The target is a DUF1488 domain-containing protein from Methylobacterium.

Target sequence: MPLAHNRFDDPHIDRATSEHIRFSMTDGQRIVAGRVPIAALRARFDGSDADALALYGRCREAVEAAASRKFDRVGAPDAMVDLDTEDLAGDAA

Starting antibody Fv, numbered sequentially along each chain: VH: QVQLVQSGAEVKKPGSSVKVSCKASGGNFSRIVTHWVRQAPGQGLEYLGYIIPILDFTNYNEKFKGRVTITADKSTSTAYMELSSLRSEDTAVYYCARTAFGPGDESIDYWGQGTMVTVSS VL: DVVMTQSPLSLPVTLGQPASISCRSSQSLVDSGGNTYLYWFQQRPGQSPRRLIYKVSNRDSGVPDRFSGSGSGTDFTLKISRVEAEDVGVYYCMQDLKKPFTFGQGTKLEIK

Structure prediction before any mutation:
Amino acid sequence: MPLAHNRFDDPHIDRATSEHIRFSMTDGQRIVAGRVPIAALRARFDGSDADALALYGRCREAVEAAASRKFDRVGAPDAMVDLDTEDLAGDAA
Amino acid sequence: QVQLVQSGAEVKKPGSSVKVSCKASGGNFSRIVTHWVRQAPGQGLEYLGYIIPILDFTNYNEKFKGRVTITADKSTSTAYMELSSLRSEDTAVYYCARTAFGPGDESIDYWGQGTMVTVSS
Amino acid sequence: DVVMTQSPLSLPVTLGQPASISCRSSQSLVDSGGNTYLYWFQQRPGQSPRRLIYKVSNRDSGVPDRFSGSGSGTDFTLKISRVEAEDVGVYYCMQDLKKPFTFGQGTKLEIK
């Protein structure tokens, strides 16, 4: 059951860590939370000086594709797809 | 079998605050979108904002920025809307509503019964 | 803000006759995937709003087939093929593509 874009998504800096962007997708039944390290975005998409949310906005489709692939493999433990640098390396380009 | 039950009517003085509750049944509260909409007597519908409880994230209509606060308590499946610095023009019925999620349907589908808030000077 | 403009604002109709309500948005309601986020709600006197139509033309469960929605882009129409007494109320179009989500002014349908 692949994840789809959540029209109500409003990405933001994770208040708990300050080092991740929190986003959301849907499995067609409910919201599934996602999280991606800012450092991983900067490393993968050459955004070292860019505003983190602006960088996420440019990379959204790639991040969501990575989240969907990870969800297909391992689901969303605790309703969260927690991405890392290796998750972004797949078909994201 | 989703139901949204709101708190009772309130009469408030100008300058005070009101907090309206909206208790959801039927599960999935933390993972759905809960919306707030108001309707002044004899007027149309006006959108206030929403909360996605699992993300603890809110979005507000900028018209109400600074006066409206939307929160949720996942343990009781209850959303709250608080409006501060009340004025007479805030007299309205306040509704909560939720987003349906189904095949091709991710829009508002269920409404609470409404809560009348009267601001009397 | 996306402005939703309904016409007419007052709609007296003879029982059994058709009714038509127009809604125009100030911006396109179509997303990049081709979905159109236009909705119709009915509010009977003293009741909460009830969804009639989602995504332009899809009737909600339990909505009579005399209600139909149509339109594209920025121009939308709700039609009632044969008005019945229980159709009295105010009808709102709504968009939820662009924040803040906005409603039309409402069209009050009455039996004359």

All structures and binding effects described here are computed predictions, not measurements.

## Heavy-chain R31N

Is predicted binding worse or better with heavy-chain R31N?

Better, and this candidate becomes the current lead. In CDR-H1, the arginine lies against target R30 and A79 and shares a backbone hydrogen bond with target I31. Asparagine keeps only the contact with target R30, but no longer sets a positive charge beside it. Relief of that repulsion probably explains the gain. Light-chain Y39 also picks up a hydrogen bond to target R7.

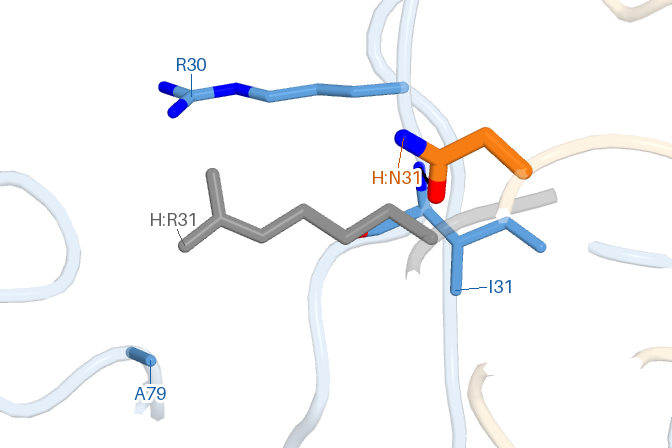
Heavy-chain R31N, with the old side chain gray, the new one orange, and target R30, I31 and A79 blue. Here and below, any dashes link polar atoms that lie close in one sampled model; a bond that most other predictions lack is treated as absent in the text.

## Light-chain Y37L+K99R

Does light-chain Y37L+K99R give the target a stronger partner than the current lead?

No, a weaker one is predicted. In CDR-L1, tyrosine rests against target R7, which leucine hardly reaches. In CDR-L3, arginine trades the lysine's salt bridge with target D10 for hydrogen bonds to the backbone of target R7, F8 and D9. Either loss could be responsible.

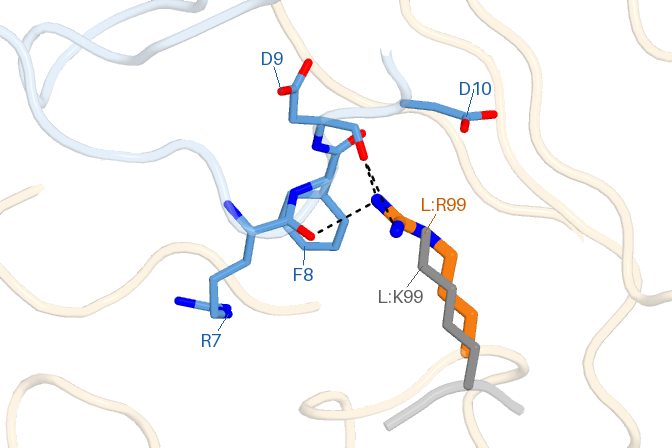
Light-chain K99R with target R7, F8, D9 and D10.

## Heavy-chain F57N + light-chain Y37A

Where does heavy-chain F57N + light-chain Y37A belong: stronger binder, weaker binder, or no change?

Weaker binder, by prediction. The CDR-H2 phenylalanine covers target D9 and D10, whereas asparagine hydrogen-bonds to the backbone of target D10 and touches H12. Alanine gives up most of the light-chain contact with target R7. Both substitutions remove a broad aromatic surface, a plausible cost, though their shares cannot be separated.

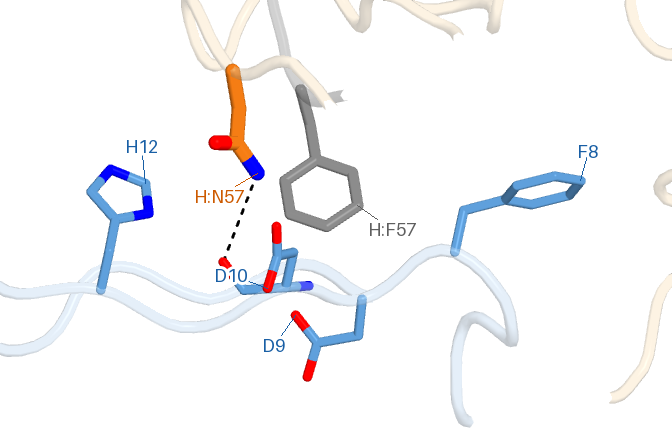
Heavy-chain F57N with target F8, D9, D10 and H12.

## Light-chain Y39P

Does light-chain Y39P make a better binder, a worse one, or an equivalent?

An equivalent in the model, so the current lead stays. Proline loses this CDR-L1 tyrosine's hydrogen bond to target R7 and makes no lasting contact of its own. That bond appears to contribute little.

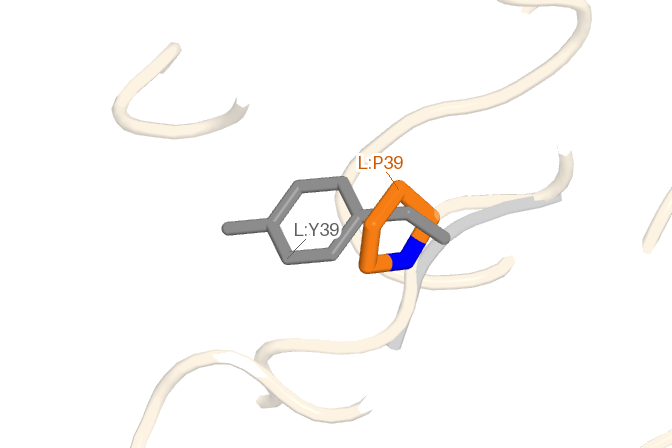
Light-chain Y39P, with the old binder laid onto the new pose and no target residue near enough to draw.

## Heavy-chain L55S

Is heavy-chain L55S worth synthesizing if the goal is tighter binding?

Yes, likely: predicted binding improves, and this candidate becomes the current lead. The CDR-H2 leucine sits against target D9, S24 and I31. Serine instead hydrogen-bonds to target D9, while its backbone bonds to target H12. Nearby, the backbone of heavy-chain I54 gains a bond to target R22, and heavy-chain F57 reaches target H12. A small polar residue seems to suit the aspartate and let the loop settle more closely.

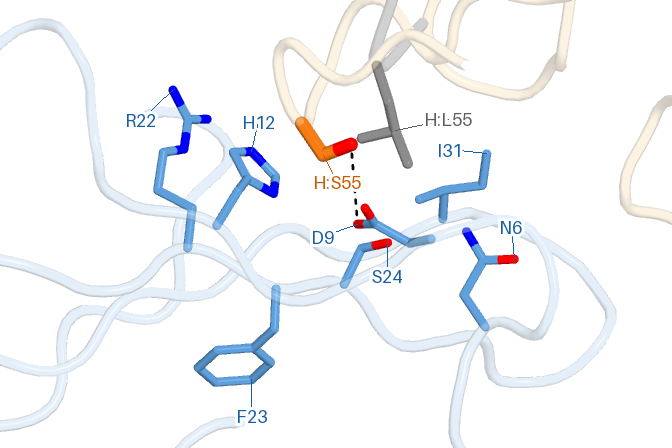
Heavy-chain L55S with target residues including D9, H12, R22, S24 and I31.

## Heavy-chain I32V

Is it true that heavy-chain I32V would leave binding unaffected?

Yes, predicted binding is essentially unaffected, and the substitution is not kept. Either side chain at this CDR-H1 position only grazes target I31, so trimming a carbon probably matters little. Several contacts shift elsewhere with no clear net effect.

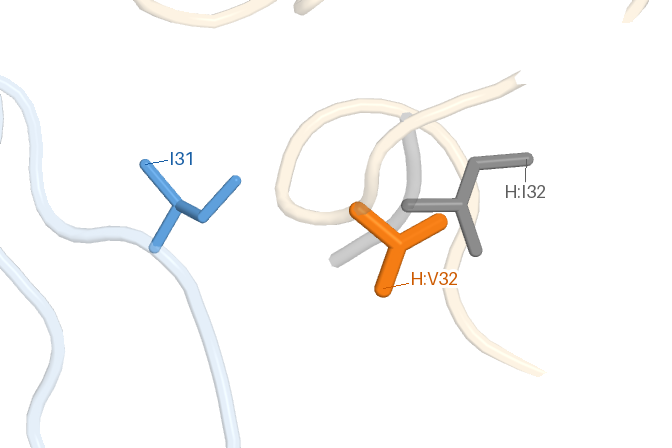
Heavy-chain I32V with target I31.

## Heavy-chain F57K+E106D

Is binding expected to be worse or better with heavy-chain F57K+E106D?

Far worse. Each new residue forms a salt bridge, the lysine with target D10 and the CDR-H3 aspartate with target R7. However, the ring over target D9 is gone, heavy-chain I52 loses touch with that residue too, and heavy-chain S55 loses its bonds to target D9 and H12. The added charge pairs apparently cannot make up for a disturbed CDR-H2.

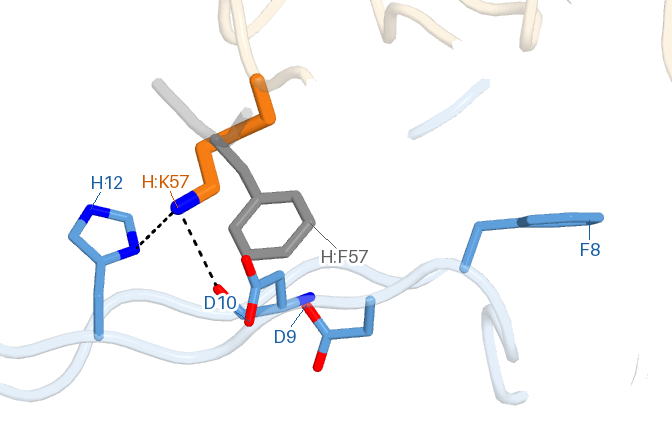
Heavy-chain F57K with target F8, D9, D10 and H12.

## Light-chain D96Y

Would light-chain D96Y give the target a stronger partner?

No, a much weaker one in the model. This CDR-L3 aspartate holds target R7 through a salt bridge and a backbone hydrogen bond. Tyrosine keeps the backbone bond, loses the charge pair and leans on target F8, which loses contact with heavy-chain T99 and F101. The missing charge and the added bulk around that ring may both contribute.

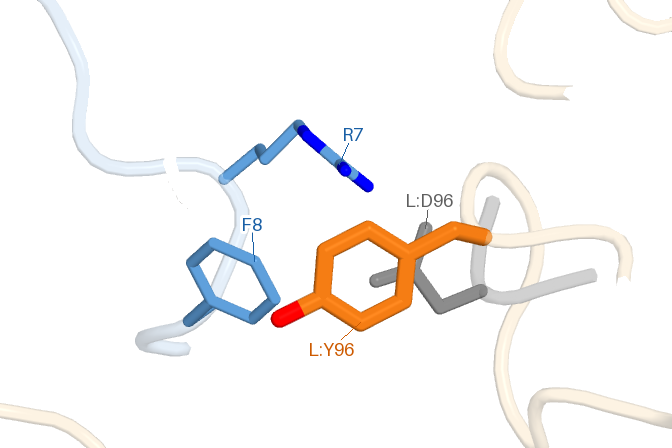
Light-chain D96Y with target R7 and F8.

## Heavy-chain I54K

Which bin fits heavy-chain I54K: stronger binder, weaker binder, or no change?

Weaker binder, as computed. Lysine preserves this CDR-H2 position's backbone bond to target R22 and its contact with target I31, and adds a hydrogen bond to the latter's backbone. The contacts do not explain the drop, although partly burying a charge beside a nonpolar residue could be costly.

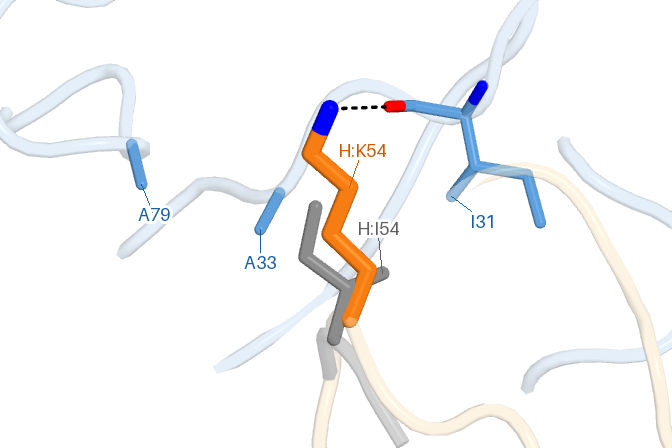
Heavy-chain I54K with target I31, A33 and A79.

## Light-chain D96K

How does light-chain D96K rate: better, worse, or equivalent?

It is predicted to be a worse binder. The backbone bond to target R7 survives, but the salt bridge does not. In CDR-H3, heavy-chain G102 and E106 also lose their backbone bonds to target G28 and R7, respectively. Together with the tyrosine candidate, this suggests that the position needs a negative charge to meet the target's arginine.

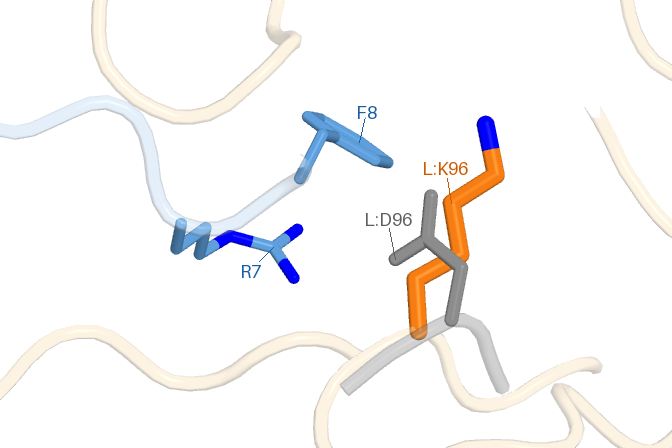
Light-chain D96K with target R7 and F8.

## Heavy-chain F57Y+E106D

For tighter binding, is heavy-chain F57Y+E106D worth making?

Probably not; predicted binding looks unchanged, and the current lead stays. Tyrosine retains the ring contacts with target D9, D10 and H12 and adds a hydrogen bond to D10. Aspartate again forms a salt bridge with target R7. These additions bring no net gain, but the comparison with heavy-chain F57K+E106D is useful: only position 57 differs, which points to the lysine as the source of that large drop.

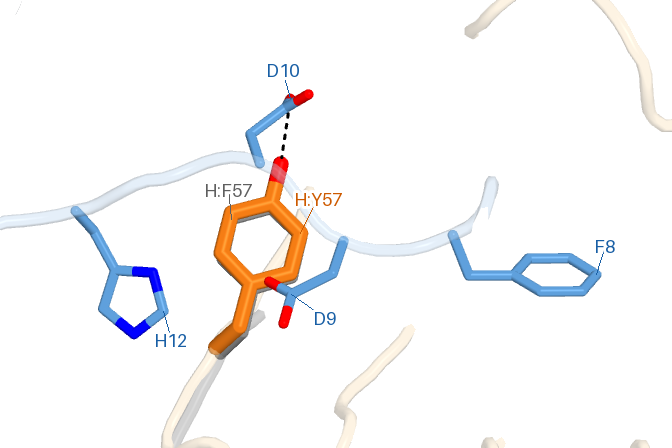
Heavy-chain F57Y with target F8, D9, D10 and H12.

## Light-chain F101L

Would light-chain F101L leave binding as it is?

No, binding is expected to drop. This CDR-L3 phenylalanine meets the ring of target F8, while the smaller leucine has no consistent contact with the target. Heavy-chain I52 and I54 gain nonpolar contacts elsewhere, but these apparently do not compensate for leaving that ring less enclosed.

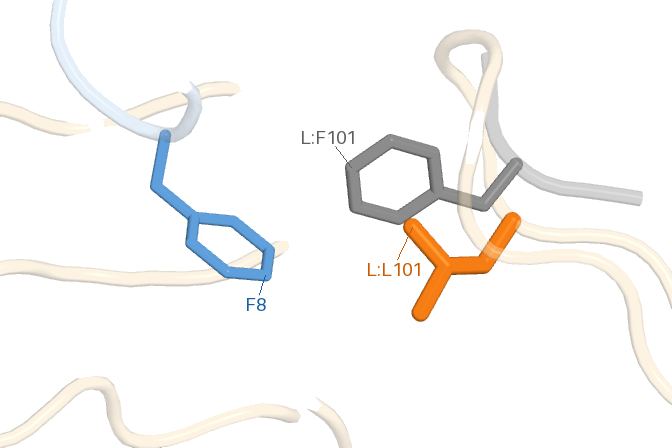
Light-chain F101L with target F8.

## Heavy-chain D56V

Does modelled binding get worse or better with heavy-chain D56V?

Worse. The CDR-H2 aspartate forms a salt bridge with target R15, and valine offers nothing in its place. Heavy-chain I54 and S55 also lose their hydrogen bonds to target R22, D9 and H12, suggesting that the aspartate helps position its neighbors.

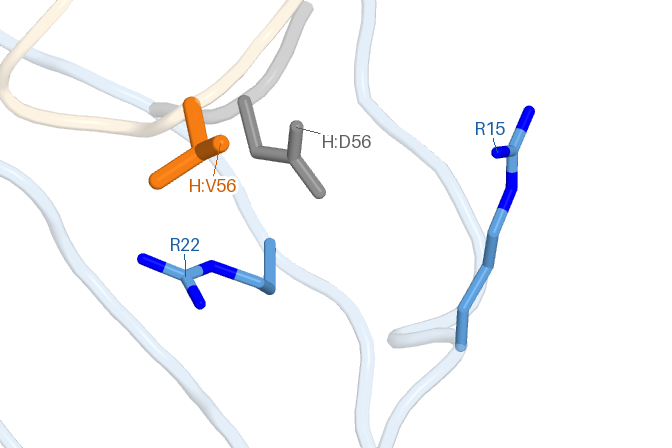
Heavy-chain D56V with target R15 and R22.

## Heavy-chain D56Q

Is heavy-chain D56Q a stronger partner for the target than the current lead?

No, it is computed to be weaker. Glutamine is polar but uncharged, and it too loses target R15. The bond from heavy-chain S55 to target D9 disappears again, as do the contact of heavy-chain F57 with target H12 and the salt bridge from light-chain K99 to target D10. Polarity alone seems unable to replace the charge.

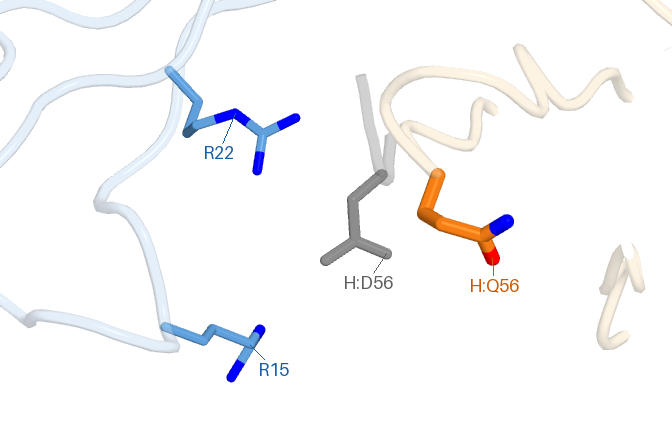
Heavy-chain D56Q with target R15 and R22.

## Heavy-chain V33I+F57Y

Should heavy-chain V33I+F57Y be sorted as a stronger binder, a weaker binder, or no change?

A stronger binder by prediction, and both substitutions enter the current lead. In CDR-H1, isoleucine keeps valine's contact with target F8 and extends to target I31, which heavy-chain I52 now also touches. Tyrosine again adds a hydrogen bond to target D10 while preserving the ring contacts. Fuller nonpolar packing may matter, since tyrosine brings no gain alongside heavy-chain E106D, but neither substitution is tested alone.

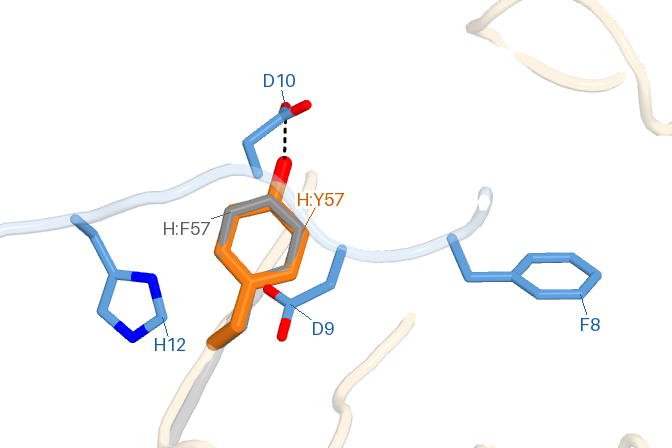
Heavy-chain F57Y beside target F8, D9, D10 and H12.

## Heavy-chain T58V

Is heavy-chain T58V a better, worse, or equivalent binder?

Equivalent in the prediction, and it is not carried forward. Although the position adjoins the contact-making stretch of CDR-H2, neither threonine nor the similarly shaped valine steadily engages the target, which probably explains the indifference.

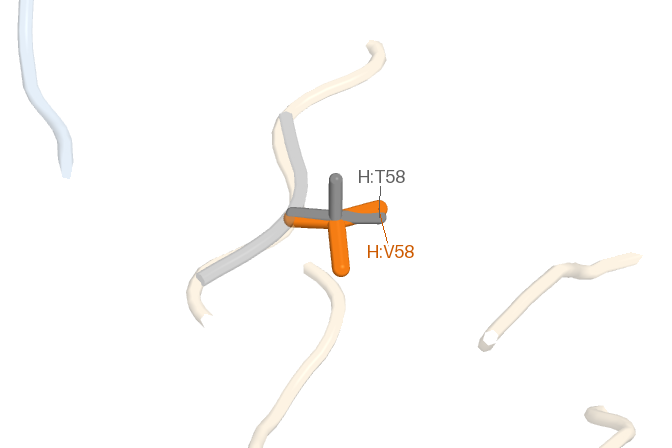
Heavy-chain T58V, with no target residue close enough to draw.

## Heavy-chain P103F+E106L

Would heavy-chain P103F+E106L merit synthesis as a route to tighter binding?

Probably not; computed binding is about the same, and the current lead stays. In CDR-H3, proline only brushes target G28 and Q29, and phenylalanine finds no stable contact. Leucine exchanges the glutamate's backbone bond to target R7 for contacts with target F8, T26 and I31. Heavy-chain D105 gains a salt bridge with target R7, while heavy-chain T99 and F101 lose touch with target F8. The gains and losses may cancel.

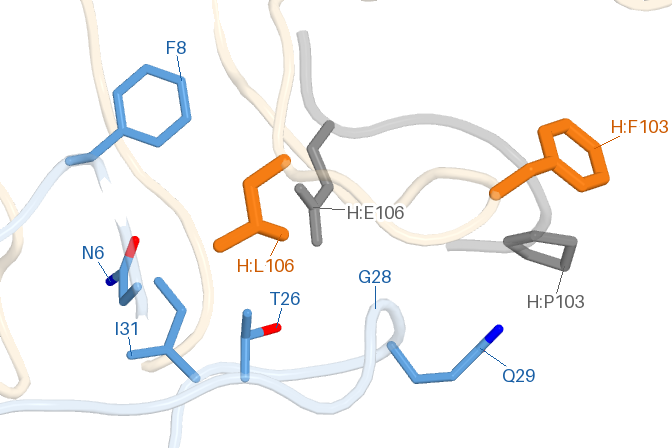
Heavy-chain P103F+E106L with target N6, F8, T26, G28, Q29 and I31.

## Heavy-chain S55K+Y57D

Is it true that heavy-chain S55K+Y57D would make no difference to binding?

No, predicted binding falls sharply. Lysine replaces serine's hydrogen bonds with a salt bridge to target D9, a bond to the backbone of target D10, and contacts with target H12, R22 and F23. Aspartate removes the aromatic ring and puts a negative charge near target D10. Heavy-chain I52 loses target F8 and D9, and heavy-chain I54 loses its bond to target R22. Repulsion, the missing ring and crowding by lysine could all contribute.

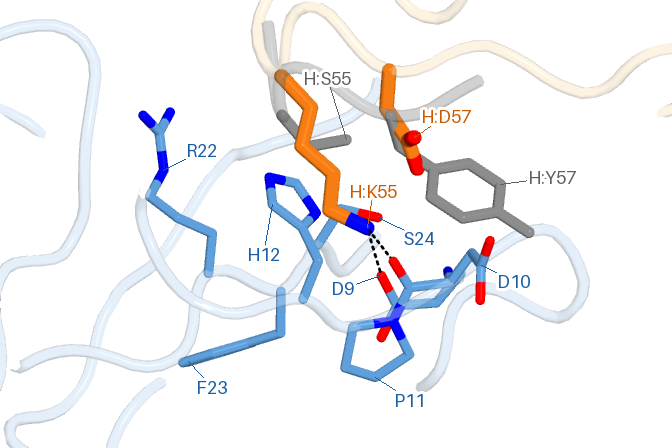
Heavy-chain S55K+Y57D with target residues including D9, D10, H12, R22 and F23.

## The overall best design

Which candidate comes out on top?

The one carrying heavy-chain R31N+V33I+L55S+F57Y, with the light chain unchanged. It is predicted to bind far better than the starting design, and its interface is modelled with confidence.

Its sequence: VH: QVQLVQSGAEVKKPGSSVKVSCKASGGNFSNIITHWVRQAPGQGLEYLGYIIPISDYTNYNEKFKGRVTITADKSTSTAYMELSSLRSEDTAVYYCARTAFGPGDESIDYWGQGTMVTVSS VL: DVVMTQSPLSLPVTLGQPASISCRSSQSLVDSGGNTYLYWFQQRPGQSPRRLIYKVSNRDSGVPDRFSGSGSGTDFTLKISRVEAEDVGVYYCMQDLKKPFTFGQGTKLEIK

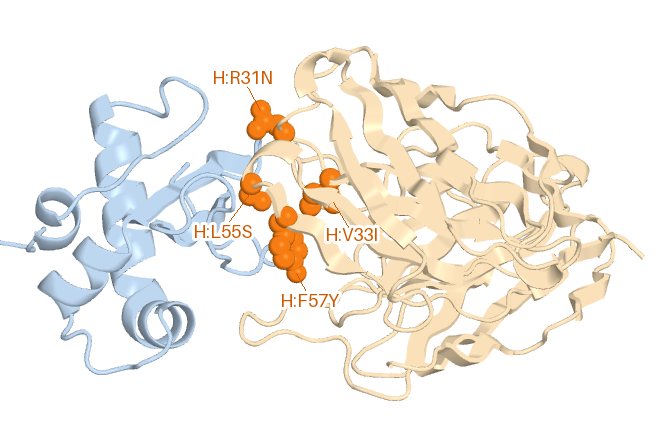
The whole final complex, with the target pale blue, the binder pale orange, and side chains that differ from the start as orange spheres.

## What the predictions favor

What does this target want from a binder?

The predictions favor a nonpolar enclosure for target F8, built from heavy-chain I33, Y50, I52, T99 and F101 together with light-chain F101, where the aromatic ring does better than leucine. The patch continues over target I31, where heavy-chain 54 does better as isoleucine than as lysine.

They also favor aspartates at light-chain 96 and heavy-chain 56, facing target R7 and R15, and a neutral residue at heavy-chain 31 beside target R30. Along target D9, D10 and H12, the preferred pairing is a small hydrogen-bonding residue at heavy-chain 55 and an aromatic one at heavy-chain 57. Light-chain Y37 and K99 look worth keeping, though they are changed only in combinations.

The changes to avoid are removing either aspartate, stripping aromatic rings from the interface, and putting lysine into the contact stretch of CDR-H2, even where it forms a new salt bridge. The substitutions tried at heavy-chain 32, 58, 103 and 106 and at light-chain 39 appear tolerated but offer no predicted gain.